Researcher: The target is a short chain dehydrogenase-like proteobacteria domain-containing protein from Erythrobacteraceae, possibly just one domain of it.

Target sequence: MGEARHVDWECQRDLPQGALNAHTFFVSQMLPIVREAIEDAACLSLTVALPPAGSDHDGWRKSLAGDLARTYAPKRVNIAGGEPGAALDRVLDYLKDAPGVTGHYVQAHD

Starting minibinder: SEEEKRKKAIKEAEEILAKQEKLTIKEGLKLIVRLEKILKSAGVDEETIEEILKKIENKVKGFRVSFTPLKPKN

Modelled complex:
């Protein structure tokens, strides 16, 4: 009976400084949790919300979003960036409700 | 009665929820499926079901999470 679900997963801590360090830490410590969630049969769409970061992080965030989306197609996987608040909530709502939107990194703006 | 059946299912679901703590995301998804089955088979309305299931989010510790239904438009 269960309805298919969308999961928003919000990273609750600051990542290490530096794009390489943040990427390495996320992949080693958090990505397994994200993968376990998206692999569950009830989860058809997942968005990871990461803290705001400078543009030097865009490469790894975009690449990771793409890799996850390709790996788990036809499930949708996206990454959002931003501070907790209304702007991030609007991005999360958009990514939840946008059929066919997958593999994107979307940053919240004021 | 039908009303008593619905109230009993709601109470059961809330009792199960009260016992939960520090769930992983996967455990939260499994609990959603379990409680949805209990509530739907008792005839509880969809809005009430989703209000109850939303409480599971508060049981997932170490993460801020949201579990929302994906419904086909047609």
């Amino acid at each position: 009976m269960g309805e298919a679900r969308h999961v928003d997963w919000e990273c609750q801590r600051d990542l290490p400084q530096g794009a390489l360090n943040a990427h390495t830490f996320f992949v080693s410590q958090m990505l397994p949790i994200v993968r376990e969630a998206i692999e569950d049969a009830a989860c058809l769409s997942l968005t990871v919300a990461l803290p705001p970061a400078g543009s030097d992080h865009d490469g790894w965030r975009k690449s990771l979003a793409g890799d996850l989306a390709r790996t788990y197609a036809p499930k949708r996987v996206n990454i959002a960036g931003g501070e907790p608040g209304a702007a991030l909530d609007r991005v999360l709502d958009y990514l939840k409700d946008a059929p066919g939107v997958t593999g994107h990194y979307v940053q919240a703006h004021d | 009665s039908e009303e008593e059946k619905r109230k009993k299912a709601i109470k059961e679901a809330e009792e199960i929820l009260a016992k939960q703590e520090k769930l992983t995301i996967k455990e939260g998804l499994k609990l959603i499926v379990r409680l949805e089955k209990i509530l739907k088979s008792a005839g509880v309305d969809e809005e009430t079901i989703e209000e109850i299931l939303k409480k599971i989010e508060n049981k997932v510790k170490g993460f801020r999470v949201s579990f929302t239904p994906l419904k086909p438009k047609n």

Modeller: Every structure and outcome here is computed; none is measured.

Researcher: What does I32->A do, in the binder's second helix?

Modeller: The mutant is far less likely to bind, by the model, so the starting design stays as the template. I32 lies against the target's R5, and with alanine there the prediction finds no reliable placement for the binder. Arginine has a long hydrocarbon stem beneath its charge, and a methyl group is probably too small to support it.

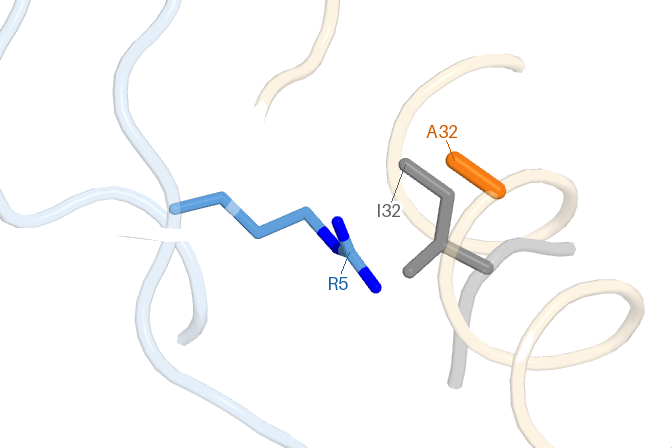
I32->A beside the target's R5, with the old side chain gray, the new one orange and target residues blue. These views use one predicted model apiece and draw its polar contacts as dashes; a bond that most other predictions lack is treated as absent in the text.

Researcher: And F67->S/P69->Y, in the binder's strand?

Modeller: That pair comes out far behind in the prediction. In the template, F67 covers the target's V7 and P69 rests on its R5, whereas the mutant has no dependable docking. Serine gives up a large nonpolar surface, and tyrosine puts a bulky ring where a compact one sat. Either could be responsible.

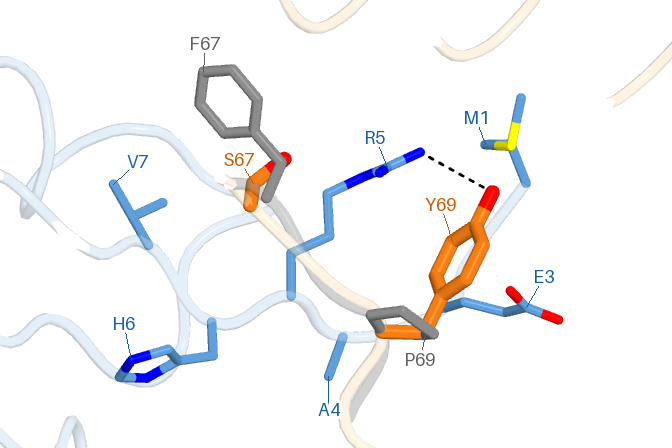
F67->S/P69->Y, with the target's M1 and its stretch from E3 to V7.

Researcher: How does L29->R fare, back in the second helix?

Modeller: It underperforms badly in silico. The binder's L29 touches the target's V7 and D40. Arginine might in principle pair with that aspartate, but no convincing complex emerges. I infer that a long, charged side chain fits poorly where leucine nestles against the valine.

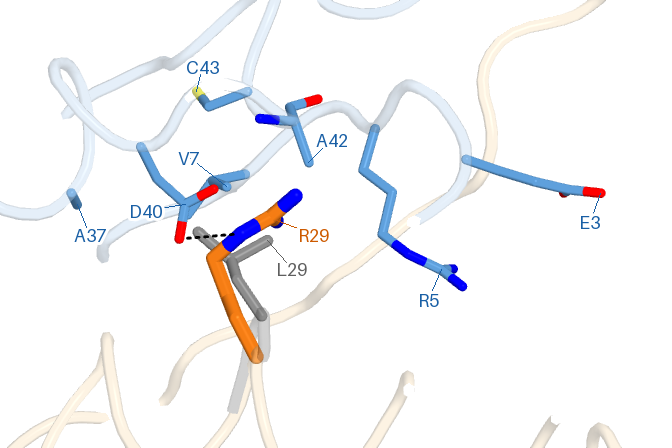
L29->R among target residues including R5, V7, D40 and C43.

Researcher: What about R64->V, near the start of the strand?

Modeller: The mutant is less likely to bind, by the model. The binder's R64 makes backbone hydrogen bonding and a salt bridge with the target's E10, and lies along both E10 and Q12. With valine, the binder's position becomes uncertain. Valine generally suits strands, but it has neither the reach nor the charge to engage that glutamate, which may explain the loss.

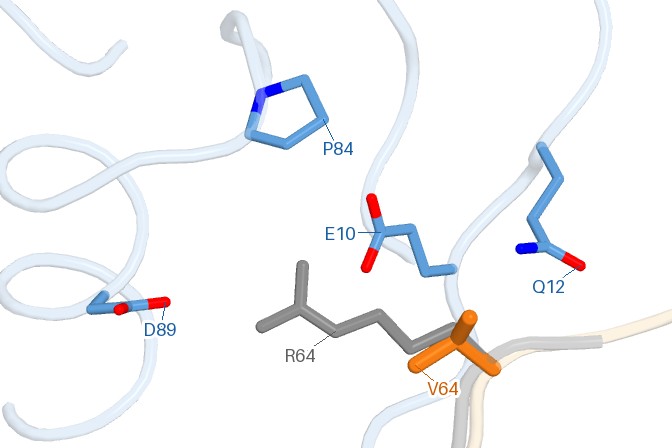
R64->V with the target's E10, Q12, P84 and D89.

Researcher: Take L29->W/L70->Y next.

Modeller: It comes out behind, with no trustworthy arrangement of the two chains. Besides L29 on the target's V7 and D40, this replaces L70, just past the binder's strand, which bonds to the backbone of the target's A4 and touches A4, R5, H6 and L44. Larger aromatic rings could crowd either site, and the pair doesn't tell us which matters.

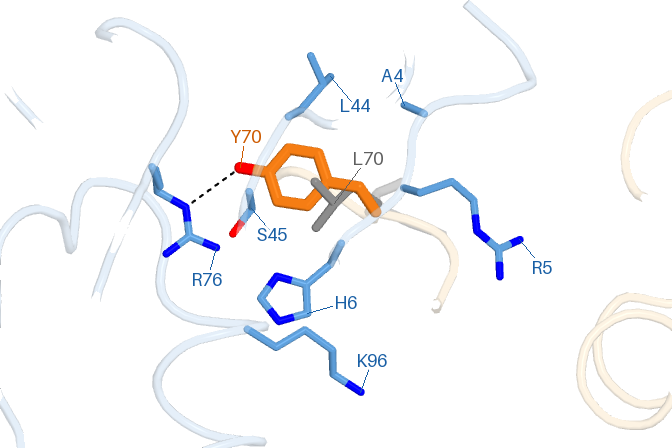
The L70->Y half of the pair, near target residues including A4, R5, H6 and L44.

Researcher: What happens with F63->K, in the loop leading into the strand?

Modeller: This mutant outperforms the template in silico and replaces it. F63 sits against the target's W9 and I33. Lysine gives up I33, stays on W9 and adds a hydrogen bond involving the backbone, to the target's Q12. Further along, the binder's S66 gains a hydrogen bond to the target's D8, and T68 meets the target's K96. The benefit may come from the whole strand seating better.

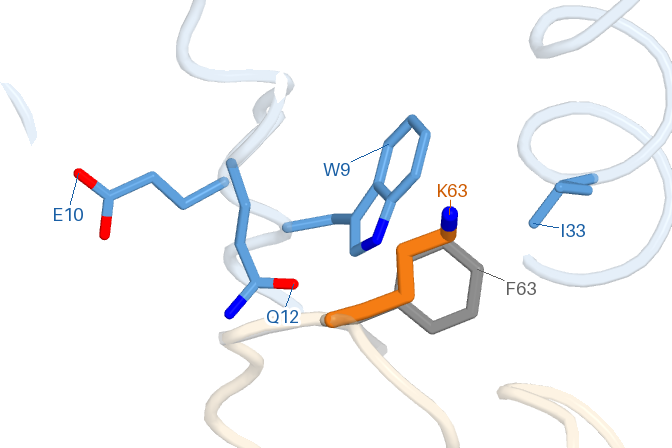
F63->K with the target's W9, E10, Q12 and I33.

Researcher: With K63 in place, what does S66->T do?

Modeller: The prediction puts it ahead, and T66 is carried forward. Serine and threonine both pair with the backbone of the target's D8 and make a further hydrogen bond to that residue, so the contacts don't explain the gain. Threonine favors strand geometry more than serine does, and may help hold the binder's strand in shape.

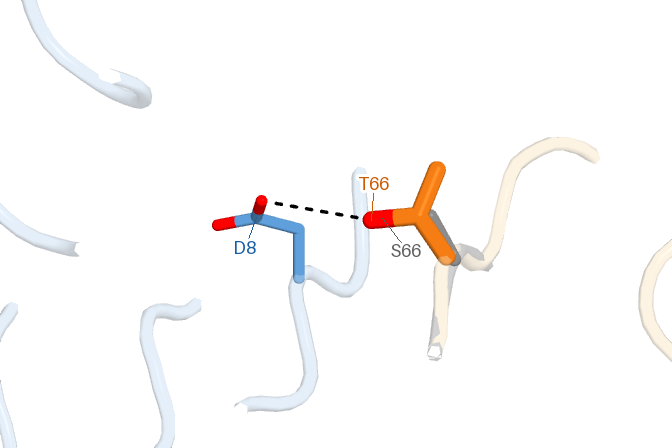
S66->T opposite the target's D8.

Researcher: And G62->V, in the loop before the strand?

Modeller: By the model it is more likely to bind, and it becomes the template. Glycine has no lasting contact with the target, while valine reaches the target's W9. The binder's R64 also picks up contact with the target's Q12, though it loses a salt bridge to D89. A nonpolar side chain against the tryptophan ring plausibly helps, as might a less flexible loop.

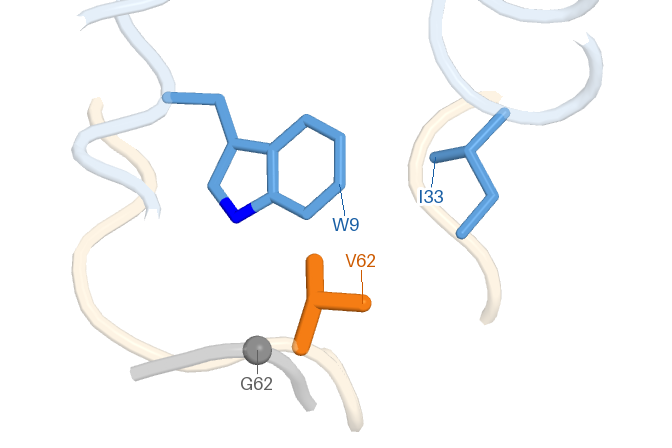
G62->V near the target's W9 and I33.

Researcher: What if position 66 goes back, with T66->S?

Modeller: The mutant falls far behind in the prediction. T66 pairs with the backbone of the target's D8, and although serine could do the same, the complex no longer takes a definite form. The direction fits the idea that strand preference matters here. The drop is larger than the earlier gain, so the effect may depend on neighbors such as V62.

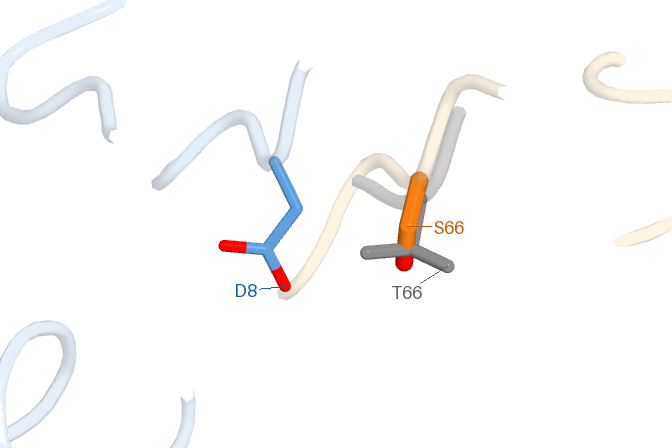
T66->S across from the target's D8.

Researcher: How about T68->I, two residues along?

Modeller: It is much less likely to bind, by the model. The binder's T68 bonds to the backbone of the target's H6 and touches K96; with isoleucine, no reliable binding mode appears. Both residues are branched and suit strands, so the likelier problem is the lost hydroxyl or the added bulk in these polar surroundings.

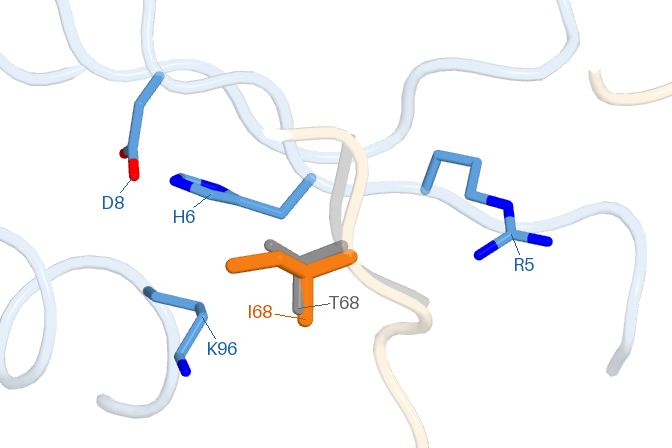
T68->I with the target's R5, H6, D8 and K96.

Researcher: And the two together, T66->S/T68->I?

Modeller: They underperform by a wide margin in silico, and the template keeps both threonines. Their backbone pairing with the target's D8 and H6, and the contact with K96, give way to an uncertain docking. Each substitution is heavily penalized alone, and there is no sign that one compensates for the other.

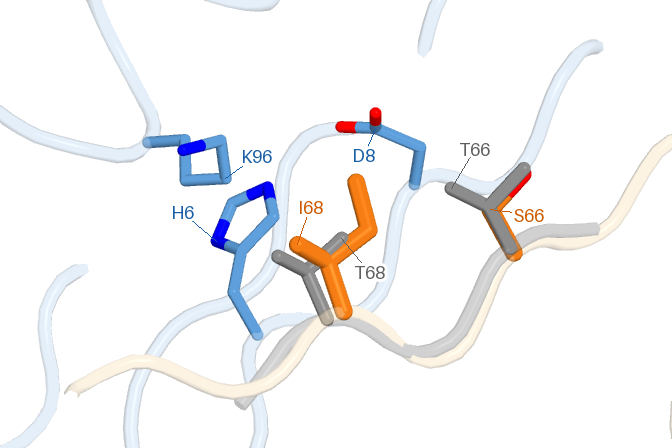
T66->S/T68->I facing the target's H6, D8 and K96.

Researcher: What does V62->M/R64->K give?

Modeller: It comes out ahead, and both substitutions enter the template. Methionine rests on the target's W9, as valine does. Lysine keeps arginine's backbone pairing and salt bridge with the target's E10, along with its packing on E10 and Q12. Flexible methionine may fit the ring more closely, but the contact partners are unchanged and neither substitution can take the credit alone. Unlike valine at 64, lysine preserves a long, positive side chain.

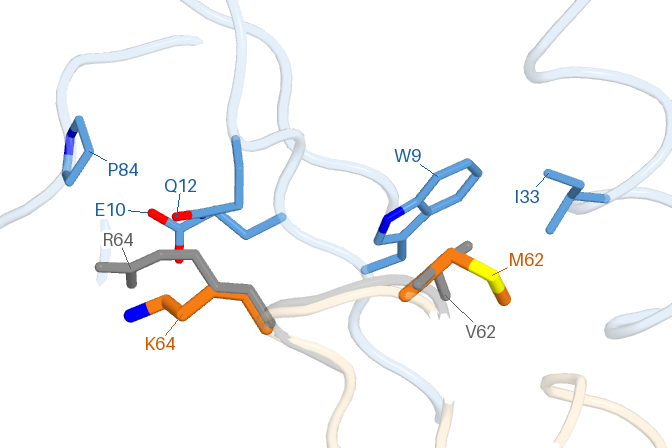
V62->M/R64->K near target residues including W9, E10 and Q12.

Researcher: What about methionine further along, T68->M?

Modeller: That mutant is far less likely to bind, by the model. M68 retains threonine's backbone bond to the target's H6 and its contact with K96. Elsewhere, the binder's E36 gains contact with the target's E3, and K64 loses the target's Q12. These shifts hardly explain so large a drop. Still, isoleucine and methionine are both larger than threonine and lack its hydroxyl, which suggests that position 68 prefers something small and polar.

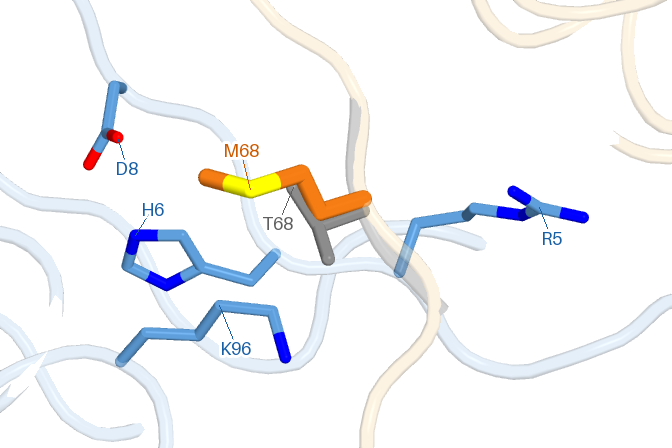
T68->M among the target's R5, H6, D8 and K96.

Researcher: How does L53->M do, in the binder's third helix?

Modeller: It lands well behind the template in the prediction. Leucine and methionine alike only graze the target's R5, but salt bridges disappear elsewhere: binder K30 with target D40, and binder E50 with target R5. L53 may help set the packing of the helices, so that changing its shape moves those charged residues out of reach.

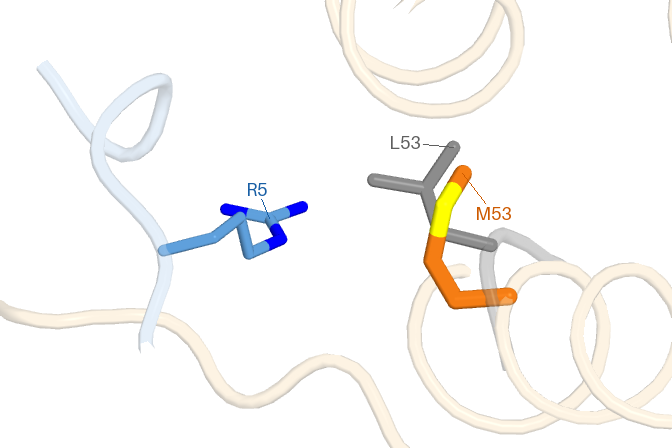
L53->M near the target's R5.

Researcher: And F67->H, in the strand?

Modeller: In silico it underperforms heavily. The phenylalanine covers the target's V7, while the histidine mutant cannot be placed with confidence. Histidine is still a ring, but smaller and more polar, so this site probably needs a hydrophobic face. That agrees with the earlier pair containing F67->S, though it doesn't clear P69->Y.

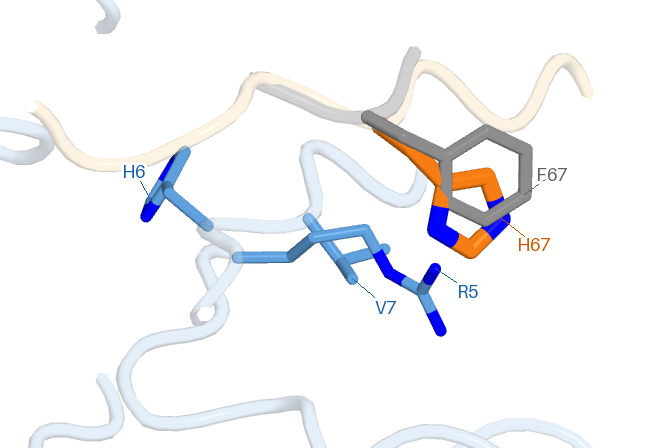
F67->H with the target's R5, H6 and V7.

Researcher: What does L29->F do?

Modeller: The model makes it much less likely to bind. In this template L29 fits among the target's R5, V7, D40 and C43, and phenylalanine leaves the complex without a settled arrangement. Since phenylalanine is also hydrophobic, that property alone is not enough. Arginine, phenylalanine and the tryptophan in the earlier pair are all bigger than leucine, which points to limited room.

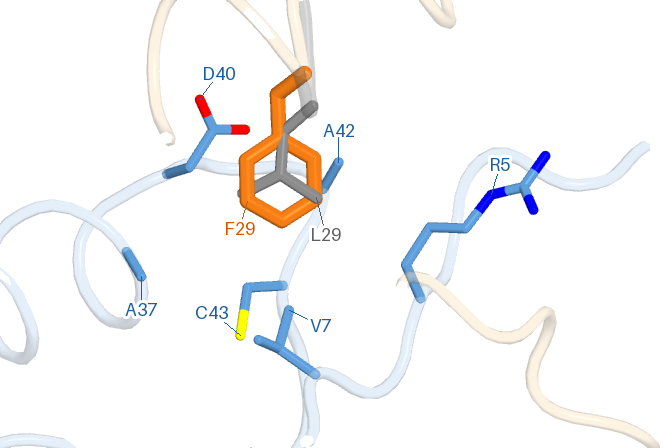
L29->F among target residues including R5, V7, D40 and C43.

Researcher: How about E46->D, in the third helix?

Modeller: It comes out about level, and the template keeps E46. The glutamate only brushes the target's E3, while aspartate puts its negative charge close to that acidic residue. Some repulsion would be expected, but at the edge of the interface it seems to matter little.

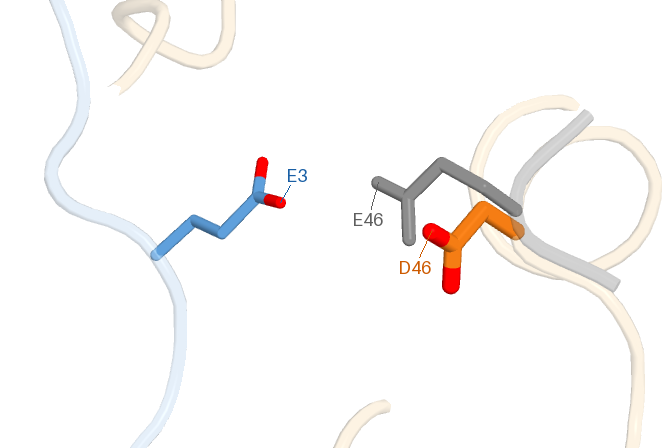
E46->D beside the target's E3.

Researcher: And T66->Y, in the strand?

Modeller: The mutant is about as likely to bind as the template, by the model, so T66 stays. Tyrosine keeps threonine's backbone pairing with the target's D8 and lays its ring against D8 and E10. The binder's K71 also reaches the target's E3, yet the added contacts bring no clear gain. Tyrosine and threonine both favor strands more than serine does, which may matter more here than size.

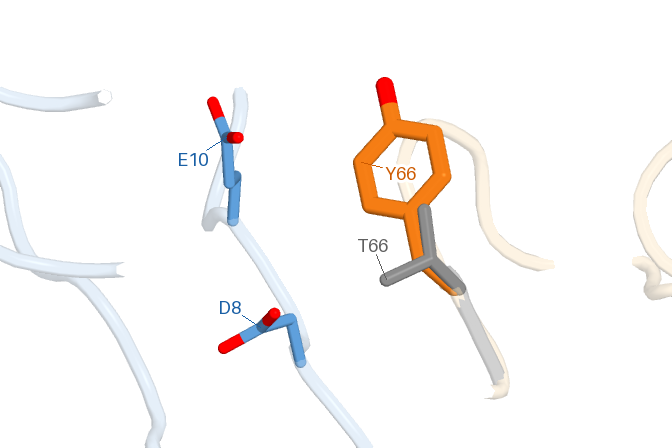
T66->Y with the target's D8 and E10.

Researcher: Which design is best overall?

Modeller: The one carrying G62->M/F63->K/R64->K/S66->T relative to the start. It comes out far ahead of the starting design, with a confidently predicted interface.

Final sequence: SEEEKRKKAIKEAEEILAKQEKLTIKEGLKLIVRLEKILKSAGVDEETIEEILKKIENKVKMKKVTFTPLKPKN

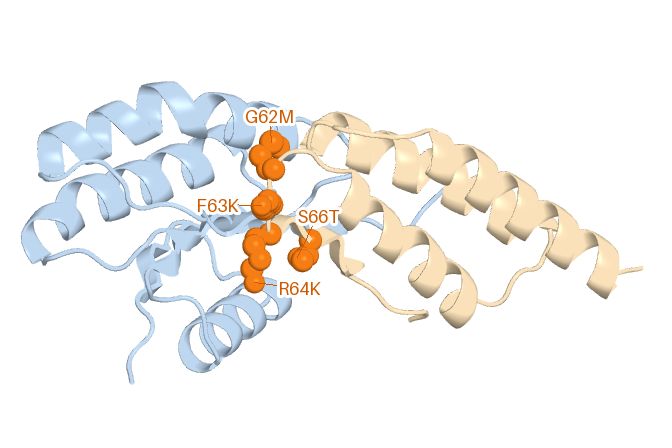
The final complex, with the target pale blue, the binder pale orange and side chains that differ from the start as orange spheres.

Researcher: So what does this target want from a binder?

Modeller: The predictions favor a strand that pairs with the target's own, with binder positions 64, 66, 68 and 70 bonding to the backbones of the target's E10, D8, H6 and A4. Position 64 does best with a long, positive side chain for E10, 66 with a strand-friendly threonine or tyrosine, and 68 with small, polar threonine. Nonpolar side chains supply the packing: the binder's M62 and V65 on the target's W9, F67 on V7, and P69 and L70 by R5. Lysine is preferred to phenylalanine at 63, although it keeps no steady target contact in the final design.

From the helices, the predictions favor leucine at 29 beside the target's V7 and C43, isoleucine at 32 against R5, and leucine at 53, apparently as support. Salt bridges surround these, from the binder's E36 and E50 to the target's R5, K30 to D40, and K40 to E3, though none is changed directly.

The substitutions to avoid, on these predictions, are larger residues at 29, alanine at 32, methionine at 53, a short, uncharged side chain at 64, serine at 66, polar residues at 67 and bigger nonpolar ones at 68.